# Side-chain swaps in a nanobody against an RNA 2',3'-cyclic phosphodiesterase

Target, the Brachyspira RNA 2',3'-cyclic phosphodiesterase (possibly one domain of it): MRAFLALNIDENIKNKYHNLLLKKIDDNIAEVKFVNKNKMHITLVFFENINESDIEKIKSSLEKTSNVIKPFNILFEKLSYFTNKFNDINVLFVKANCKELDEYVKHLRDNINIKYDKKDFKSHLTLARVKKVHDNDKLKEIVNNISFEKSSFLANSITLYESDFVNYREIFTLTF

Starting nanobody: EVQLVESGGGLVQAGGSLRLSCVASGITLSDRLIAWYRQPPGNERDWVATILGSSAFDADSVKGRFTVSRDNAKNTLYLQMNSLEPEDTATYYCWDFPSDIWGQGTLVTVSS

Computed backbone of the complex, before any changes:
């Protein structure tokens, strides 16, 4: 099955940022699909294909560390974007920062002994995926000029989700 | 073969300070999750502090008093214990998460 580990996000943070870009991007600038509020999260590790044995290994690894770490203080710093290989914006997100989380994710990846997507971890809260960009420079201008209010929260839970590209199914959640 | 050896325990007066050492062999401590635990007499082992890369976590009971650190050149984990209280009396162990190996422990006794 396709699956990912997610850092769960507090409801008040989702409420704060979910609407940040709604109705701010004309279709003649870009065609975007916004992430539903209930699907907002920070992805930690992505697994292309895992089985039930792999799920138990993931759960065991997280349980072993849950008693020796503390909740992560996540700072949401700014609105930003990723680009594809053609330098077109393809993801709009809130940049997140937590050194402890970065080091914990590296630890998970180094010790999980299951094949995972090896893209560099960049802590972020996805707001929208860009389906088509018509004016990349104007889209950058919109993102850079939106008023952004920094916030932080204490993240204390991780969920393994099964993903079929449309829906997420919770497999387990671990609180720390 | 992984080995962890704790040292630096002893008798200290309440309010005093002590630094524990955990020397590792068979592994390189850098970038590993390594923790200090303690076992008070007649009780279970309790988590004290963790180092992970350059990040540190500590239990509420020792927050502000104990500091965990690592010297990669000496392959040694440290626990600096300040403002010691009689409740800190325990055998202190270091634990390496990846290998699941424990040291033999070092006894700390805090007198009132």

The target site comprises two helical stretches, one bearing K64 and T65 and the other E100, E103, Y104 and H107, plus the V68–K70 loop and strand residue F72. Numbering is sequential along each chain, without an antibody scheme. Swaps are always in the nanobody, and the residues they touch are the target's. Each step modifies the best sequence so far, called the working design.

All structures and outcomes here are computed, and none has been tested experimentally.

## L52W

L52 in CDR2 packs against the target's E103, Y104 and H107. With tryptophan there, predicted affinity falls sharply, and the swap is dropped. No reliable pose emerges, but the indole is probably too bulky for a space that suits leucine.

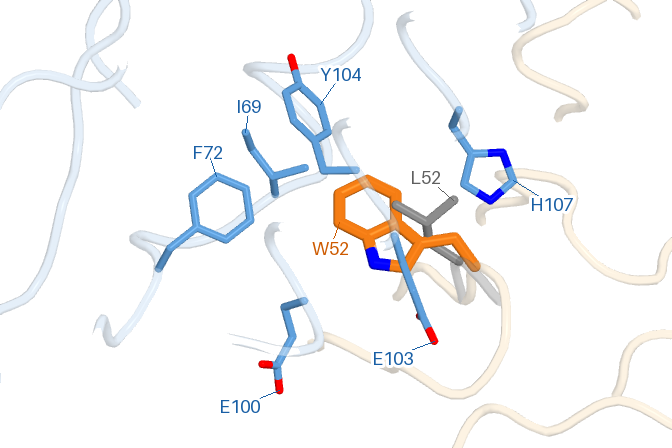
L52W near target E103, Y104 and H107, with the old side chain gray, the new one orange and target residues blue. These views use one predicted model apiece and draw its polar contacts as dashes; the text goes by what most predictions agree on, which may be fewer bonds.

## T50D, A59F and P98W

In CDR2, T50 hydrogen-bonds to the V68 backbone and A59 grazes K70, while P98 in CDR3 just reaches N111. The variant is predicted to bind far more weakly and is discarded. Its placement is uncertain, and either the new charge or the two large rings could be responsible.

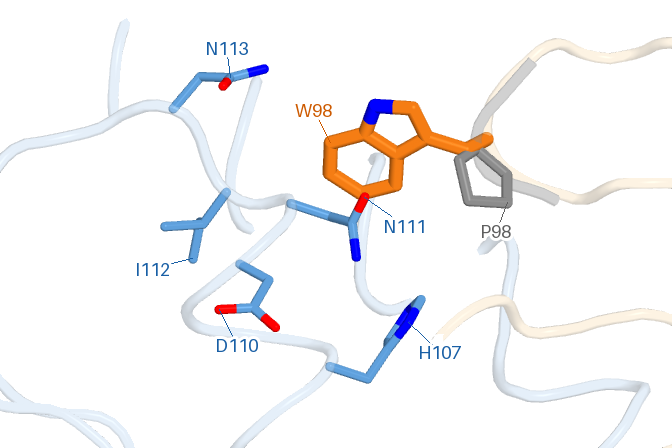
P98W laid onto the working design's pose, near target H107 and N111.

## L33H

L33 in CDR1 rests on T65, V68 and H107. Histidine brings a steep fall in predicted affinity, so leucine stays. There is no dependable pose, though a polar ring plausibly makes a poor partner for V68 and the methyl group of T65.

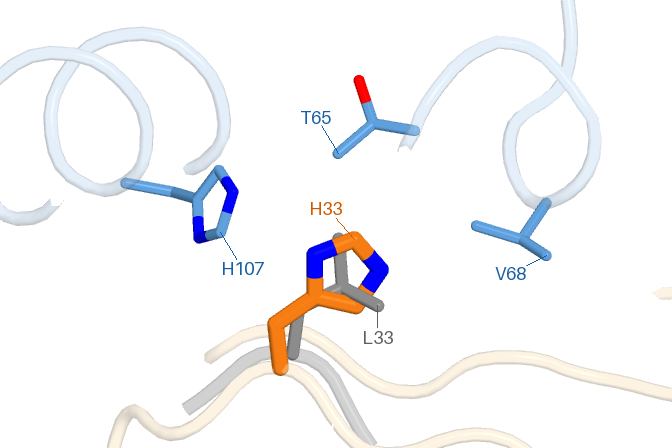
L33H laid onto the working design's pose, beside target T65, V68 and H107.

## F57D and P98D

F57 in CDR2 lies across I69, K70, F72 and E100, whereas P98 only brushes N111. Predicted affinity falls a long way, and neither swap is kept. The complex is unresolved, but losing the broad phenylalanine contact seems the likelier cause.

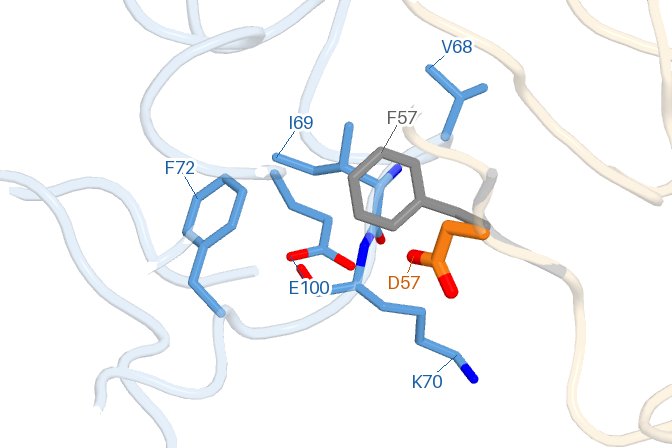
F57D laid onto the working design's pose, near target I69, K70, F72 and E100.

## T50N, G53R and S54N

T50 bonds to the V68 backbone, G53 grazes E103, and S54 hydrogen-bonds to E103 through both backbone and side chain. This CDR2 combination is predicted to bind much more weakly and is set aside. No trustworthy pose results; three larger side chains may crowd a closely fitted loop.

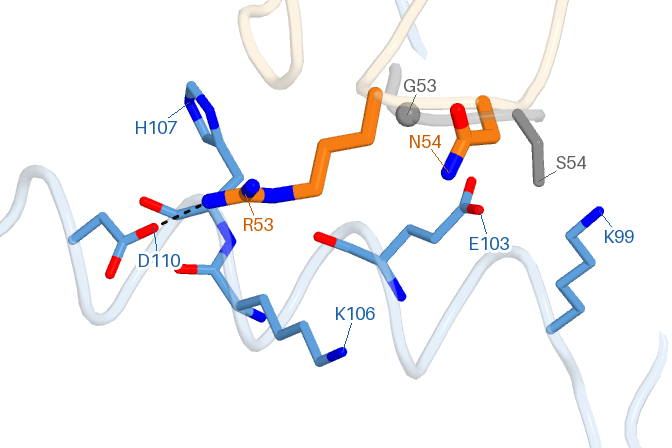
G53R and S54N near target K99, E103, K106 and H107.

## F57D

This step isolates the swap of F57, which covers I69, K70, F72 and E100. Predicted affinity again falls sharply, and phenylalanine stays. No pose is credible, but this swap alone is enough for a large loss, presumably because it removes nonpolar packing and puts an acid near the target's E100.

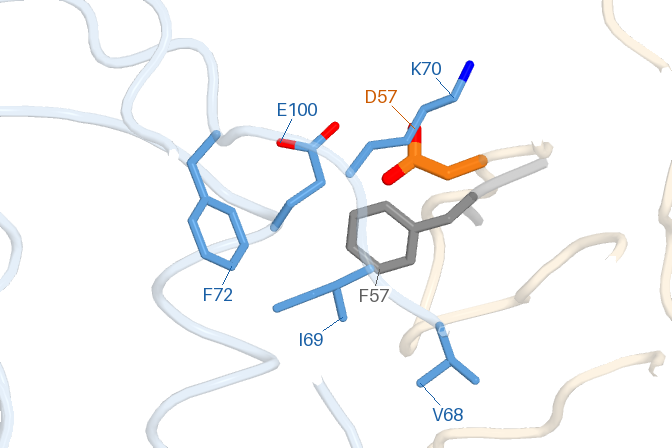
F57D near target I69, K70, F72 and E100.

## L33I, G53H and S54E

L33 touches T65, V68 and H107, G53 skims E103, and S54 hydrogen-bonds to it. The trio is rejected after a large fall in predicted affinity. With no firm pose, the cause is open, although a glutamate facing E103 could well be repelled.

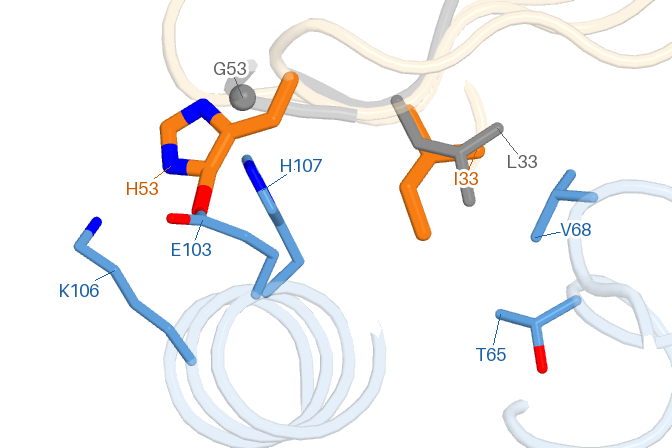
L33I and G53H near target T65, V68, E103 and H107.

## L33N and D58E

L33 packs on T65, V68 and H107, and the backbone of D58 in CDR2 bonds to K70. The pair is predicted to bind far more weakly, leaving the working design unchanged. The pose is uncertain, but asparagine, like histidine, may be too polar for position 33.

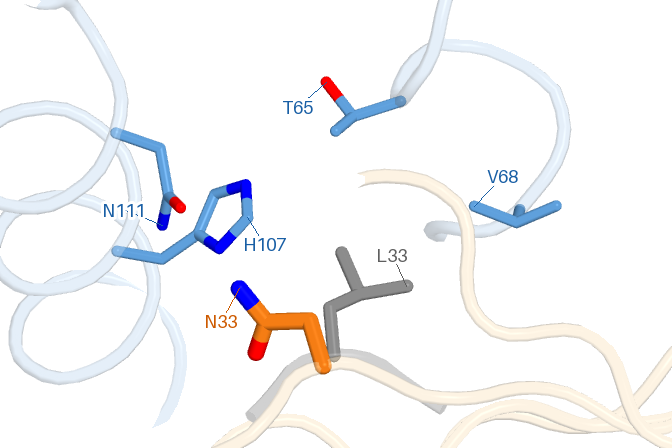
L33N laid onto the working design's pose, near target T65, V68 and H107.

## L33F and D58Y

The same two residues change: L33, against T65, V68 and H107, and D58, with its backbone bond to K70. Predicted affinity rises, and this becomes the working design.

F33 keeps leucine's partners and adds Y104, while Y58 loses the bond and only grazes K70. The nanobody's D31 gains a backbone bond to H107, and its F97 and P98 pack on N111. Contacts from F57 to F72, W95 to V68 and F97 to K64 disappear. Fuller nonpolar packing by F33 is the likely benefit, though the swaps are not tested separately.

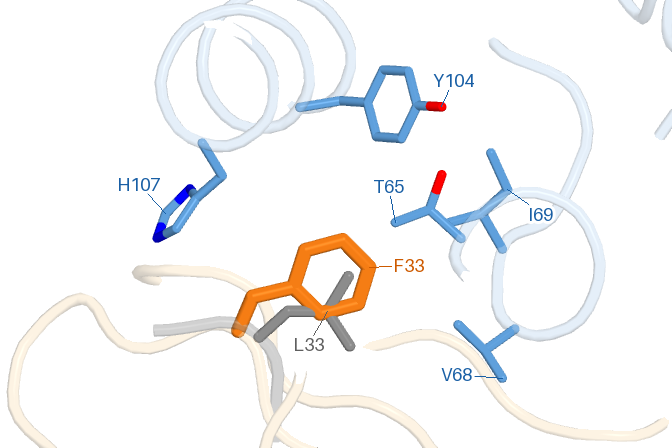
L33F among target T65, V68, Y104 and H107.

## F33Y, Y58T and W95L

F33 sits against T65, V68, Y104 and H107, Y58 skims K70, and W95 in CDR3 now packs on K64. Predicted affinity falls steeply, so all three revert. No pose can be trusted; a buried hydroxyl at 33 or the loss of the tryptophan could each be costly.

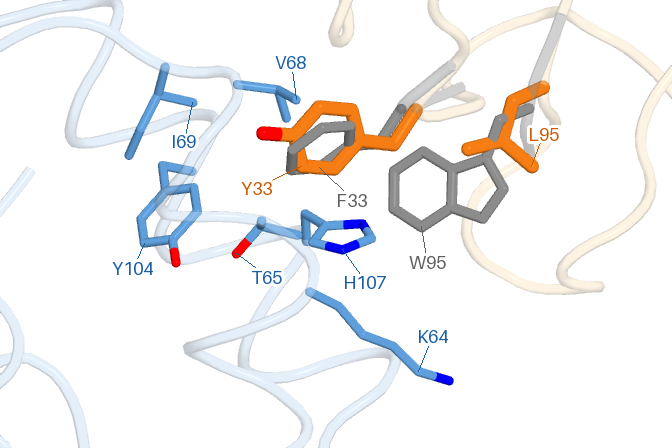
F33Y and W95L near target K64, T65, V68, Y104 and H107.

## D31L, L52V and F57L

D31 in CDR1 bonds to H107 through its backbone, L52 touches E103, Y104 and H107, and F57 covers I69, K70 and E100. The result is predicted to bind much more weakly and is dropped. It has no settled pose, but shrinking two packing residues probably leaves gaps.

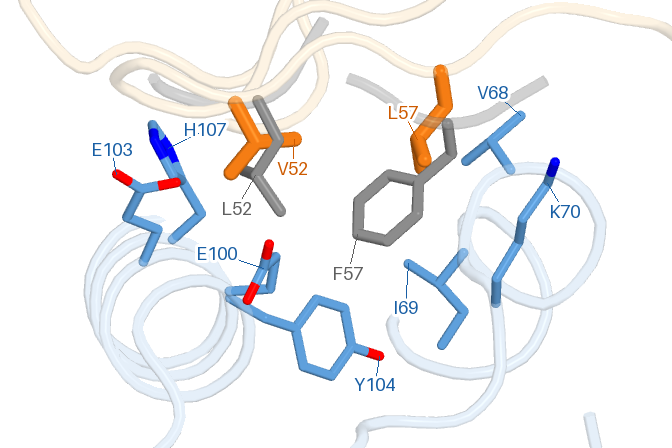
L52V and F57L near target I69, K70, E100, E103, Y104 and H107.

## D31G, S55T and S99T

D31 has its backbone bond to H107, S55 in CDR2 bonds to E103 through backbone and side chain, and S99 in CDR3 has no lasting contact. Predicted affinity falls, and the swaps are not kept.

G31 retains its bond, T99 stays out of contact, and F97 regains K64. T55 packs on the target's K99 and E100 but loses both bonds to E103, which may account for the decline.

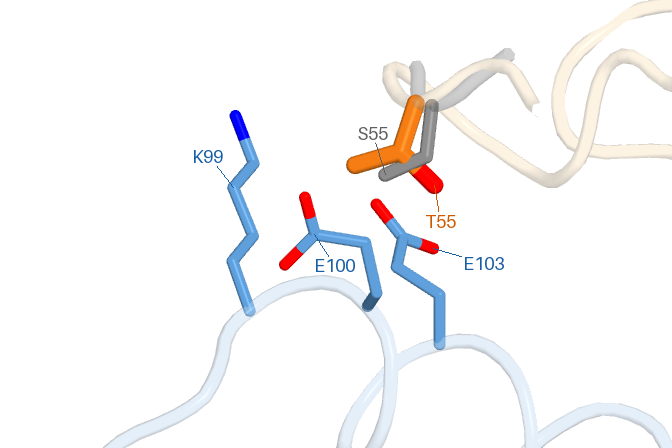
S55T beside target K99, E100 and E103.

## F97S

F97 in CDR3 packs on T65 and N111. With serine in its place, the nanobody is predicted to bind more tightly, and the swap carries forward.

S97 makes a backbone hydrogen bond to K64, F33 reaches I69, and P98 meets H107. Meanwhile D31 and L52 lose H107, and the nanobody's D100 loses a salt bridge to K64. The smaller residue may let CDR3 settle differently, but this mixed exchange does not clearly explain the gain.

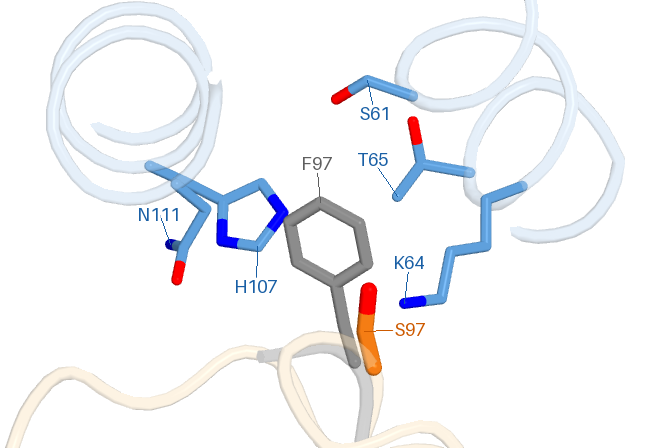
F97S near target K64, T65 and N111.

## S55T and F57L

S55 packs on E100 and bonds to E103, while F57 spans I69, K70 and E100. A large fall in predicted affinity rules the pair out.

This time T55 preserves serine's contacts, whereas L57 holds only I69. Y58 gains a backbone bond to K70, but the nanobody's K63 comes close to that same lysine. Reduced packing and charge repulsion are plausible causes, though threonine cannot be cleared.

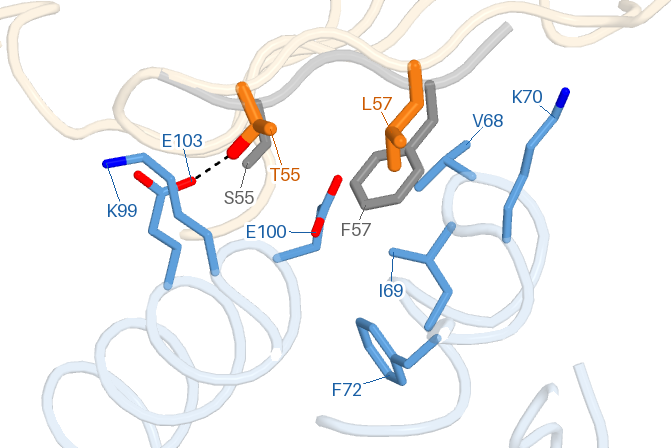
S55T and F57L near target I69, K70, E100 and E103.

## G53S, S55I and S97F

G53 hardly reaches E103, S55 touches E100 and bonds to E103, and S97 has its backbone bond to K64. Predicted affinity rises, giving a new working design.

S53 hydrogen-bonds to both E103 and H107. I55 gives up the side-chain bond to E103 but keeps the backbone one, and packs along K99, E100 and E103. The restored F97 touches S61, T65 and N111. Salt bridges link the nanobody's D31 to K106 and its D100 to K64, and L52 regains H107, while F33 loses I69 and P98 loses H107. Since serine at 97 did better in isolation, the gain probably comes from the CDR2 pair and its closer fit to the helix.

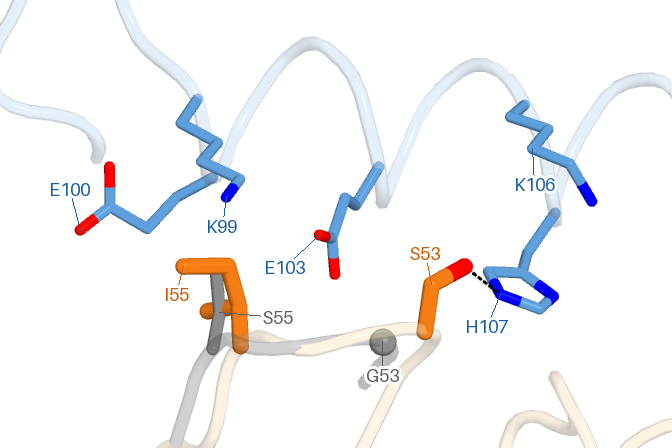
G53S and S55I beside target K99, E100, E103 and H107.

## D31E, R32S and L52Y

D31 pairs with K106, its CDR1 neighbor R32 brushes H107, and L52 packs on E103, Y104 and H107. The variant is predicted to bind far more weakly and is discarded. Its pose is unreliable, but tyrosine, like tryptophan, may overfill position 52.

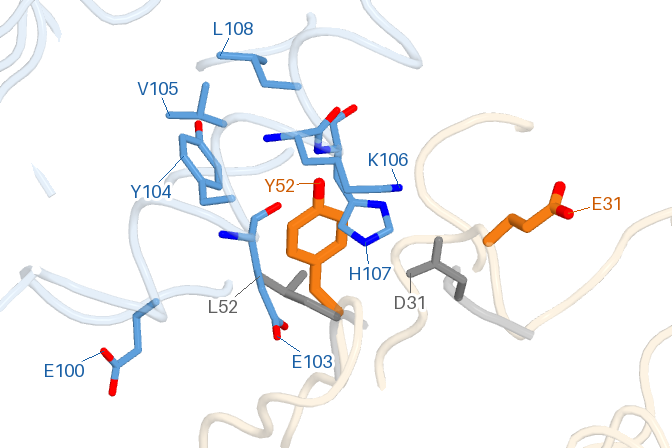
D31E and L52Y laid onto the working design's pose, near target E103, Y104, K106 and H107.

## The resulting design

The best design comes from the G53S, S55I and S97F step. It differs from the start by L33F, G53S, S55I and D58Y, has a confidently modelled interface, and is predicted to bind far more tightly.

Its sequence: EVQLVESGGGLVQAGGSLRLSCVASGITLSDRFIAWYRQPPGNERDWVATILSSIAFYADSVKGRFTVSRDNAKNTLYLQMNSLEPEDTATYYCWDFPSDIWGQGTLVTVSS

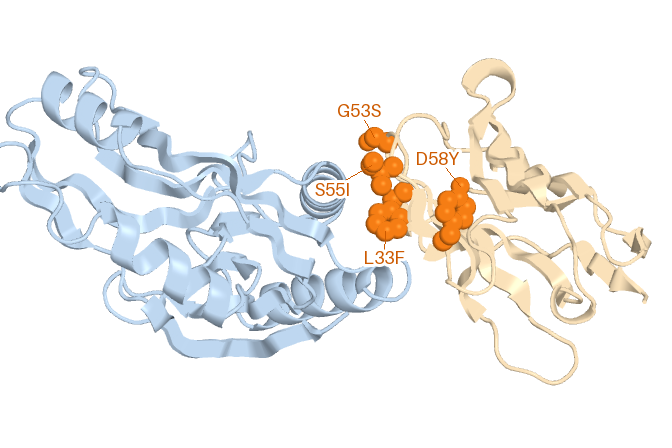
The whole complex, with the target pale blue, the nanobody pale orange and side chains that differ from the start as orange spheres.

## What this target wants

The predictions favor well-fitted nonpolar side chains at three nanobody positions: phenylalanine at 33 against T65, V68, Y104 and H107, leucine at 52 against E103, Y104 and H107, and phenylalanine at 57 across I69, K70 and E100. Framework Y37 and W47 also cover V68, and T50 bonds to its backbone.

Around the target's E103, they favor small hydrogen-bonding serines at 53 and 54, with isoleucine at 55 lying along the helix. Nanobody aspartates 31, 60 and 100 pair with target K106, K70 and K64, respectively. Position 97 accommodates either serine or phenylalanine.

The clearest things to avoid, each tested alone, are histidine at 33, tryptophan at 52 and aspartate at 57. Combined swaps also argue, less firmly, against other polar residues at 33, any resizing of 52, leucine at 57, threonine at 55 and larger residues at 53 and 54.